The starting design is a 65-residue minibinder that sits against a RimI-like ribosomal protein S18 acetylase from Actinomycetes, mainly through its first two helices and the loop between them. All structures here are modelled, and every verdict on binding is a prediction drawn from them rather than a measurement.

Target: MDAHPEIRTARPDDFARIAAVIDDWWGRPMQSAVPRLFLDHFHPTSLAADIADTGNRGDGGGGGDGGDGGDGGGGGGGGDGRDGLAGFLIGFPSPAQPDAAYIHFVGISPDHRRTGLGARFYERFFAIAREAGRSRVRAITSPVNTRSAAFHRAMGFTESGPIADYDGPGADRLLFERTL

Starting design: NLPYTDEDLDKIIELLAKGQKPLPHELFELVDGLEEMISSPEATEEQKAKAQRIMDMLREMGFIQ

Here is the predicted structure of the unmutated complex.
Amino acid sequence: MDAHPEIRTARPDDFARIAAVIDDWWGRPMQSAVPRLFLDHFHPTSLAADIADTGNRGDGGGGGDGGDGGDGGGGGGGGDGRDGLAGFLIGFPSPAQPDAAYIHFVGISPDHRRTGLGARFYERFFAIAREAGRSRVRAITSPVNTRSAAFHRAMGFTESGPIADYDGPGADRLLFERTL
Amino acid sequence: NLPYTDEDLDKIIELLAKGQKPLPHELFELVDGLEEMISSPEATEEQKAKAQRIMDMLREMGFIQ
Repeated sequence: MDAHPEIRTARPDDFARIAAVIDDWWGRPMQSAVPRLFLDHFHPTSLAADIADTGNRGDGGGGGDGGDGGDGGGGGGGGDGRDGLAGFLIGFPSPAQPDAAYIHFVGISPDHRRTGLGARFYERFFAIAREAGRSRVRAITSPVNTRSAAFHRAMGFTESGPIADYDGPGADRLLFERTL
Repeated sequence: NLPYTDEDLDKIIELLAKGQKPLPHELFELVDGLEEMISSPEATEEQKAKAQRIMDMLREMGFIQ
């Protein structure tokens, strides 16, 4: 993996691109974890990253994947977003907490892990939250995922909790908050 | 560096044994770190065994295949 992906604002049609890859990225059925409503309603404050054009494949209007052969085949030219997804972030200004924005879900392609893409997503979301007039960003993780907790601390979040049974019995969650 | 310390591995085992549920969309990161532990020449045999035990627990609980 020799090119860094460009991060852009998500679009409603990114749902299909996420749905096409999410099971492979997780190694299990995960499509229900990103329902269409996340893209339909939160795309203006959410992010996607396309696999960068390396110059070894012209984007003559070909689609990604090969399922849309005419202009939909093959890997991606930058910018059009059809061929390859490197990652995504679902986040939004909280309607219930007027001083906060929330990061709900981050997915990174296995081929782009350990490239700093997650940190770049968070930095771009912080800018979105500031532009929306929010002074804090919040997220949760499971106490079981100590790497996610460490990532959040490294990104400047303060950890609190866990809150018992936050998502139902046995689903305790750590709370993270960063002041912008 | 290794993705988990001994304390991390012990805590994950304890939490899973008590029935704690990971967030589904965080499972890939958890599993990726466990597989890195298992394959790392820097990990001790005890660390690899604990990482494998966690993988087994996640499978038994139905969180991974």

The binder's P3 and Y4 rest on target R147, while I12, L15 and L16 of helix 1 gather around target V144. In the loop, Q20 and K21 hydrogen bond to the target's P169 to R173 stretch. From helix 2, H25 meets target W26 and F105, and E26 hydrogen bonds to target T141, S142, N145 and S148.

The first mutant, D32F/G33D, is predicted to be an affinity-enhancing change. Both original residues, in helix 2, only graze the target. F32 now lies against target P110 and R113, and D33 forms salt bridges with target R114 and R147. An acid suits these arginines and a ring can cover the nonpolar stem of R113, so either replacement could supply the gain. This mutant becomes the incumbent, the design on which further replacements are made.

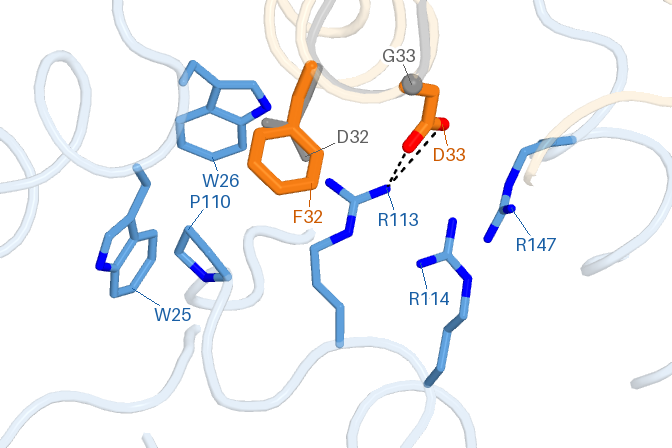
D32F/G33D near target P110, R113, R114 and R147, with the old binder laid onto the new pose, old side chains in gray, new ones in orange and target residues in blue. Dashes in these pictures mark polar contacts in a single prediction; the description keeps to bonds found in a majority of the models.

Versus the incumbent, H25S/L30Y is predicted to be a much weaker binder. S25 still touches target F105 but lacks the histidine's hydrogen bond to the backbone of target H104. Y30 presses on target V144 and N145, where leucine hardly reached. The cost could lie in the missing ring or in the tyrosine's bulk.

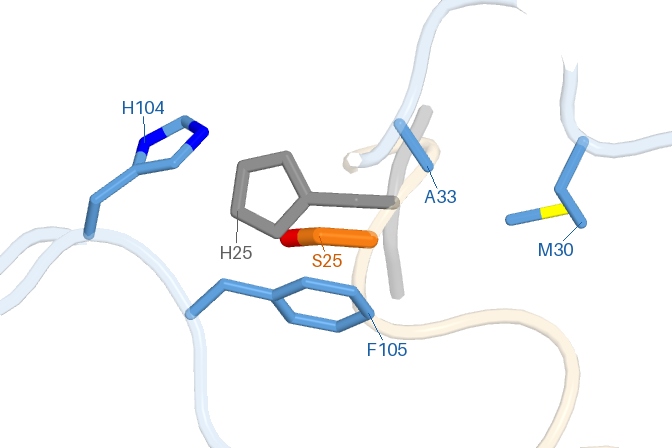
H25S beside target M30, A33, H104 and F105.

Introduced into this binder, D8Y/E36Q is a large setback for modelled binding. In helix 1, Y8 trades a hydrogen bond to target T146 for packing against T146 and A150, and in helix 2, Q36 gives up the salt bridge to target R114. The added aromatic contact apparently cannot make up for removing two engaged acids.

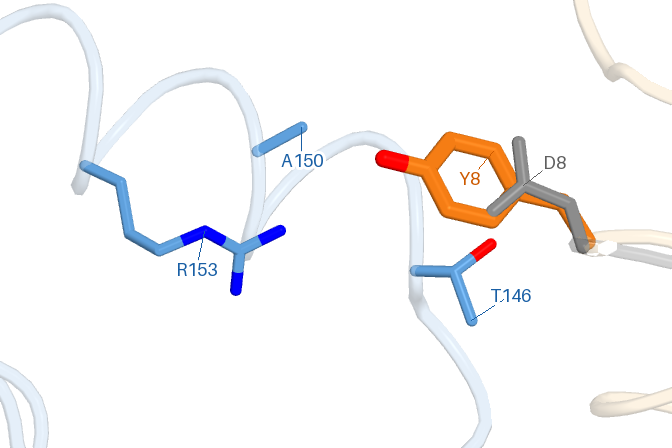
D8Y beside target T146, A150 and R153.

According to the prediction, L23S/L27I makes the binder better at holding the target. The loop's L23 lies against target I140, T141 and R173, whereas S23 only brushes R173, and I27 in helix 2 loses the leucine's contact with target M30. These losses do not explain the gain, though the binder may settle differently, since its P22 now meets target V144 and its F28 meets target R28. Both replacements are carried forward.

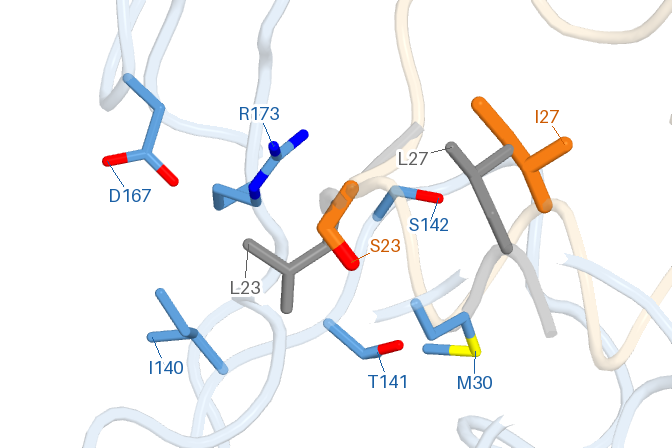
L23S/L27I with target M30, I140, T141 and R173.

Y4W/M55E, compared with the incumbent, is predicted to reduce affinity for the target. Y4 rests on target R147, but the larger W4 only skims T146 and R147. Position 55, in helix 3, has no lasting target contact either way, so any effect there is probably indirect, perhaps through the binder's fold.

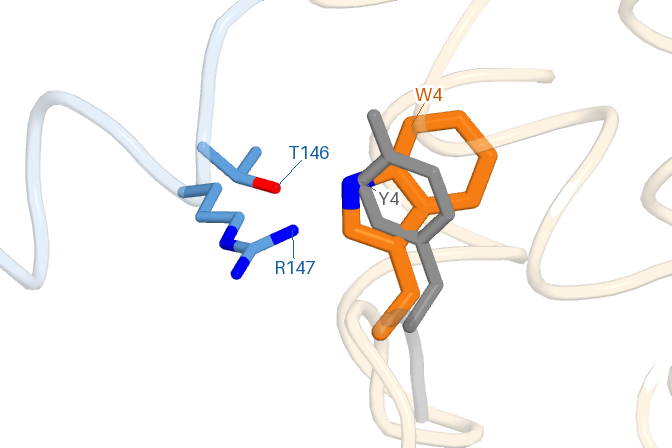
Y4W beside target T146 and R147.

In the presence of I12Y/F28L, predicted binding appears greatly diminished. In the incumbent, I12 touches target V144 and F28 lies against target W26, R28 and M30. The mutant cannot be placed reliably on the target, so its contacts are unknown. Crowding by the tyrosine is possible but remains a guess.

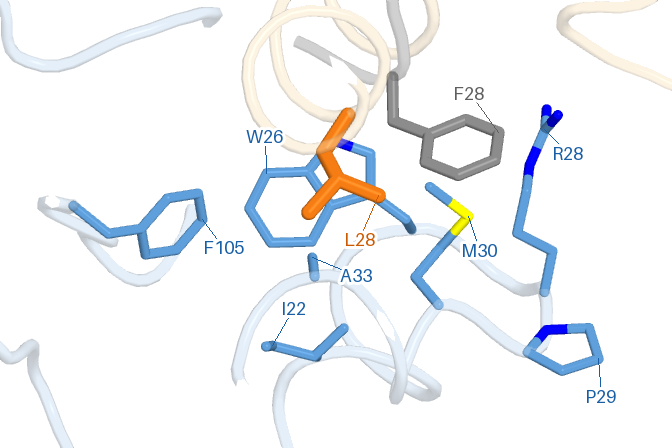
F28L with target W26, R28 and M30.

For the modelled complex, F32A/E36V is a strongly affinity-reducing change. Alanine cannot reach target P110 and R113 as F32 does, and valine cannot replace the salt bridge from E36 to target R114. Neither new residue keeps a stable contact, which probably loosens this part of helix 2.

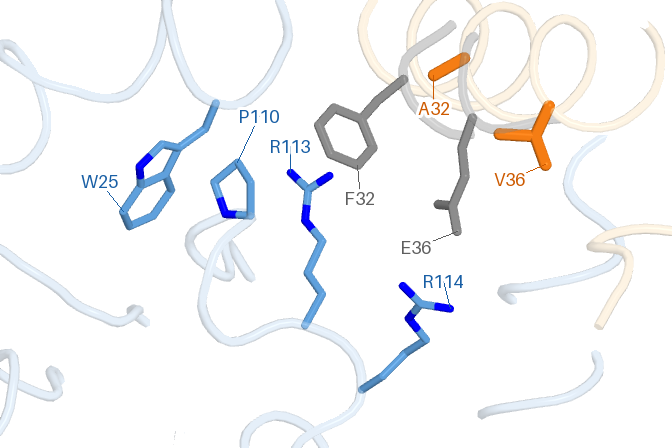
F32A/E36V near target P110, R113 and R114.

Against the incumbent, F28G/E29V is expected to be the stronger binder. G28 gives up most of the ring's contact with target W26, R28 and M30, while V29 touches W26 as the glutamate did. Nearby, the binder's H25 gains target A33, V31 gains target R28, and F32 shifts from target P110 to W26. Less bulk may let helix 2 seat better, and valine may suit the tryptophan better than an acid does. This mutant becomes the incumbent.

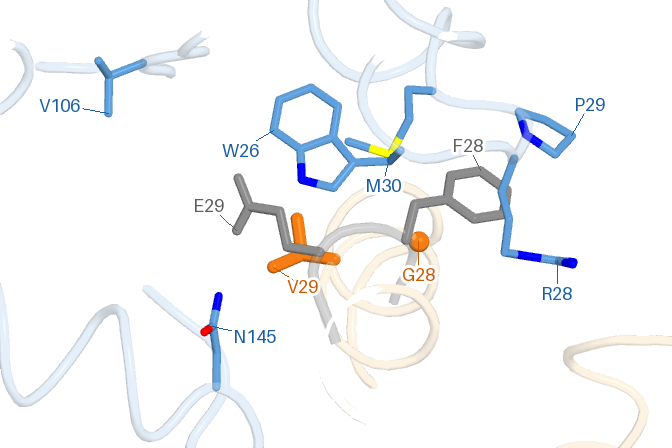
F28G/E29V with target W26, R28, M30 and N145.

Made in this new incumbent, H25Q/F32M is a large setback for predicted binding. H25 touches target M30, A33 and F105, of which Q25 keeps only F105. M32 holds target R113 but loses W26. At each position a flexible chain replaces a flat ring and seems to cover less of the target.

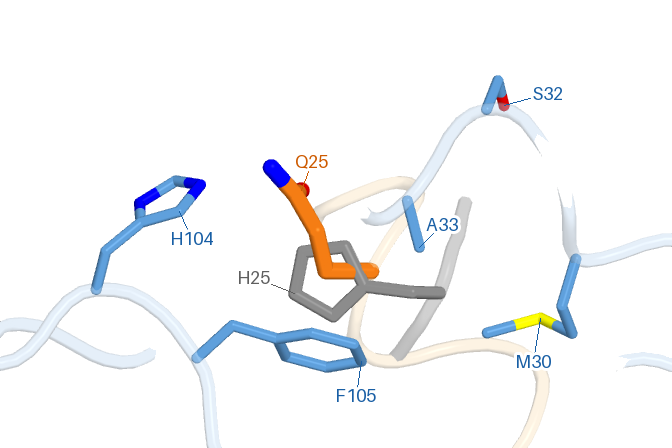
H25Q beside target M30, A33 and F105.

By the prediction, I12V/F63I leaves the binder far worse at holding the target. V12 still touches target V144, and I63, near the binder's C-terminus, loses only a glancing contact with target R28. Elsewhere, the binder's I64 leaves target R28 and its H25 leaves target M30. Such modest changes do not readily explain so large a drop, and the binder's internal packing may be involved.

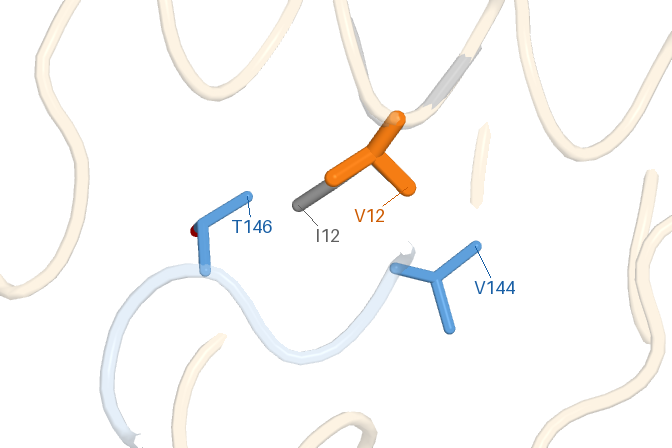
I12V beside target V144 and T146.

Relative to the incumbent, P3Q/D33Q is predicted to lower affinity. Both positions face target R147. Q3 exchanges the proline's packing for a backbone hydrogen bond, while neutral Q33 loses the salt bridge and scarcely reaches the arginine. The missing charge is a plausible cause, although the two effects cannot be separated.

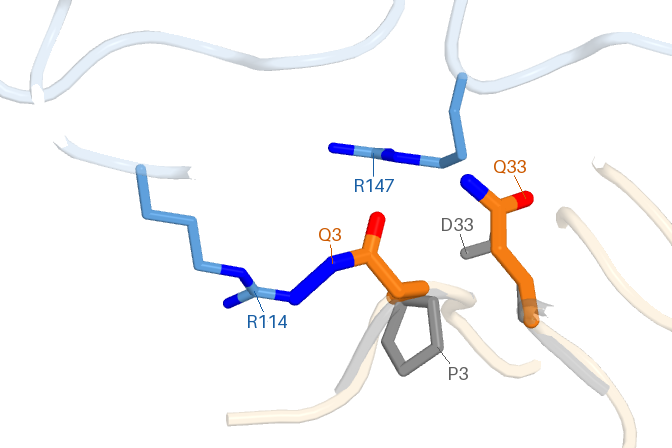
P3Q/D33Q with target R114 and R147.

With K21P/S23L present, computed binding appears sharply diminished. K21 uses its backbone to hydrogen bond with target G170 and R173. P21 loses both bonds and keeps only a contact with target A171, as might be expected of a rigid residue with no amide hydrogen. The restored L23 meets target R173 again without rescuing the mutant.

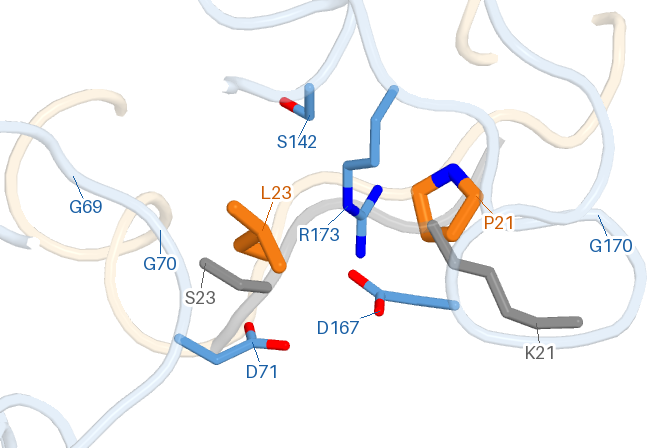
K21P/S23L near target S142, D167, G170 and R173.

In complex with the target, Y4H/F32L is modelled as an affinity-reducing change. H4 keeps the tyrosine's contact with target R147 and adds a hydrogen bond to target T146. L32 stays on target W26 but no longer reaches R113, and the binder's I64 leaves target R28. Leucine seems unable to span both neighbours as phenylalanine does, which may outweigh the new bond.

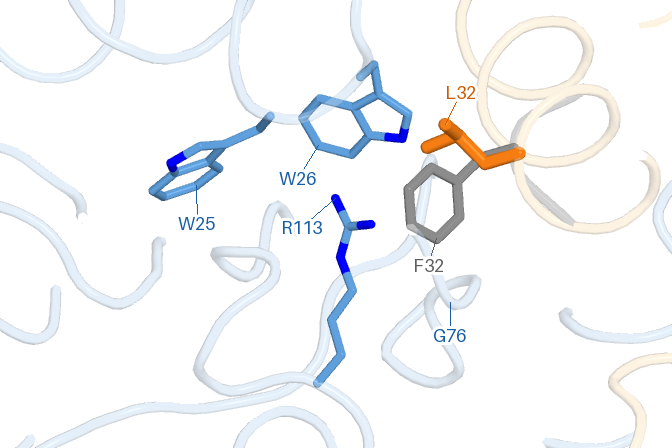
F32L near target W25, W26 and R113, with the old binder laid onto the new pose.

Versus the incumbent, H25N/V29D is predicted to be the weaker binder. N25 keeps target F105 and hydrogen bonds to the backbone of H104, but leaves M30 and A33. D29 adds a hydrogen bond to target W26 and a salt bridge to R113, while the binder's F32 comes off W26 and its E26 loses a hydrogen bond to target N145. The new polar contacts seem not to repay what is lost.

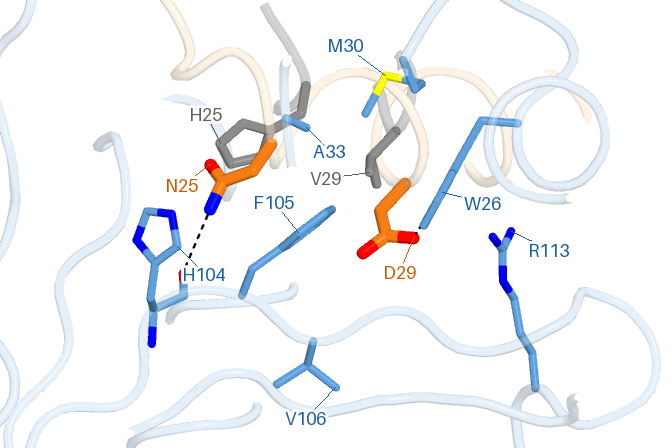
H25N/V29D with target W26, M30, A33, H104, F105 and R113.

Introduced into the incumbent, K21Y/E26S is a setback for predicted binding. Y21 keeps the lysine's backbone bonds and its packing against target G170 and A171. E26 hydrogen bonds to target T141, S142 and N145, but the shorter S26 reaches only N145. The binder's S23 picks up target S142, yet its H25 leaves target M30 and A33 and its V29 leaves target W26. Losing the glutamate is the likelier cause, since it may anchor the start of helix 2.

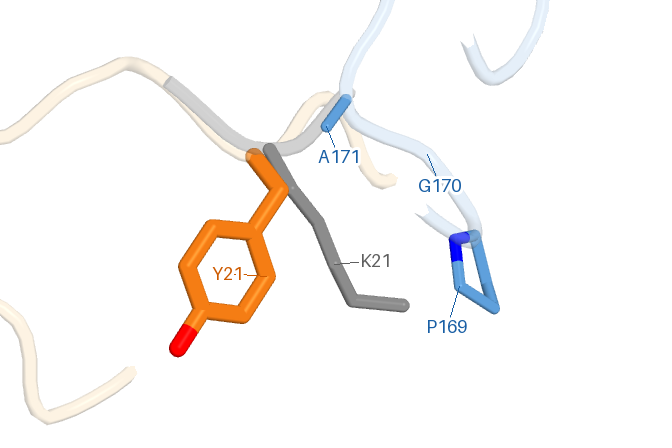
K21Y beside target P169, G170 and A171.

The best design overall combines D32F/G33D, L23S/L27I and F28G/E29V. It is predicted to bind far better than the starting design, and its interface is modelled with confidence.

Final design: NLPYTDEDLDKIIELLAKGQKPSPHEIGVLVFDLEEMISSPEATEEQKAKAQRIMDMLREMGFIQ

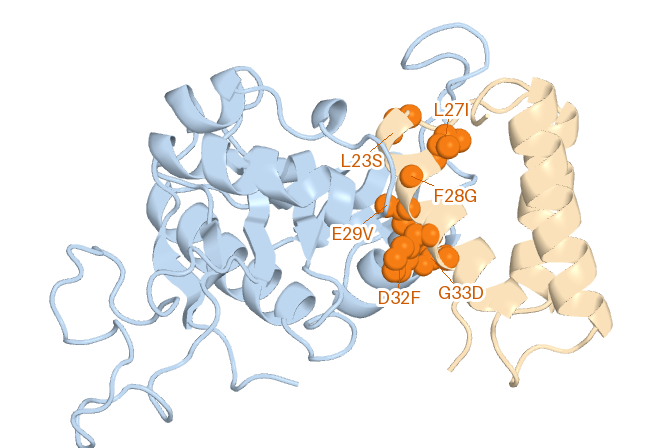
The whole final complex, with the target in pale blue, the binder in pale orange and the side chains that differ from the start as orange spheres.

Because replacements come in pairs, what this target wants at any one position is an inference. The predictions favor an interface centred on the binder's helix 2, with a histidine at 25 against target M30, A33 and F105, a glutamate at 26 reaching target T141, S142 and N145, and a phenylalanine at 32 spanning target W26 and R113. They also favor acids at 33 and 36 facing target R147 and R114, small residues at 23 and 28, and a compact nonpolar side chain at 29. Elsewhere in the binder, they favor keeping P3 and Y4 on target R147, D8 on target T146, I12 on target V144, and a backbone at 21 free to bond with target G170 and R173. They argue against proline at 21, larger aromatics at 4, 8, 12 or 30, neutralizing the engaged acids, and giving up the rings at 25 and 32.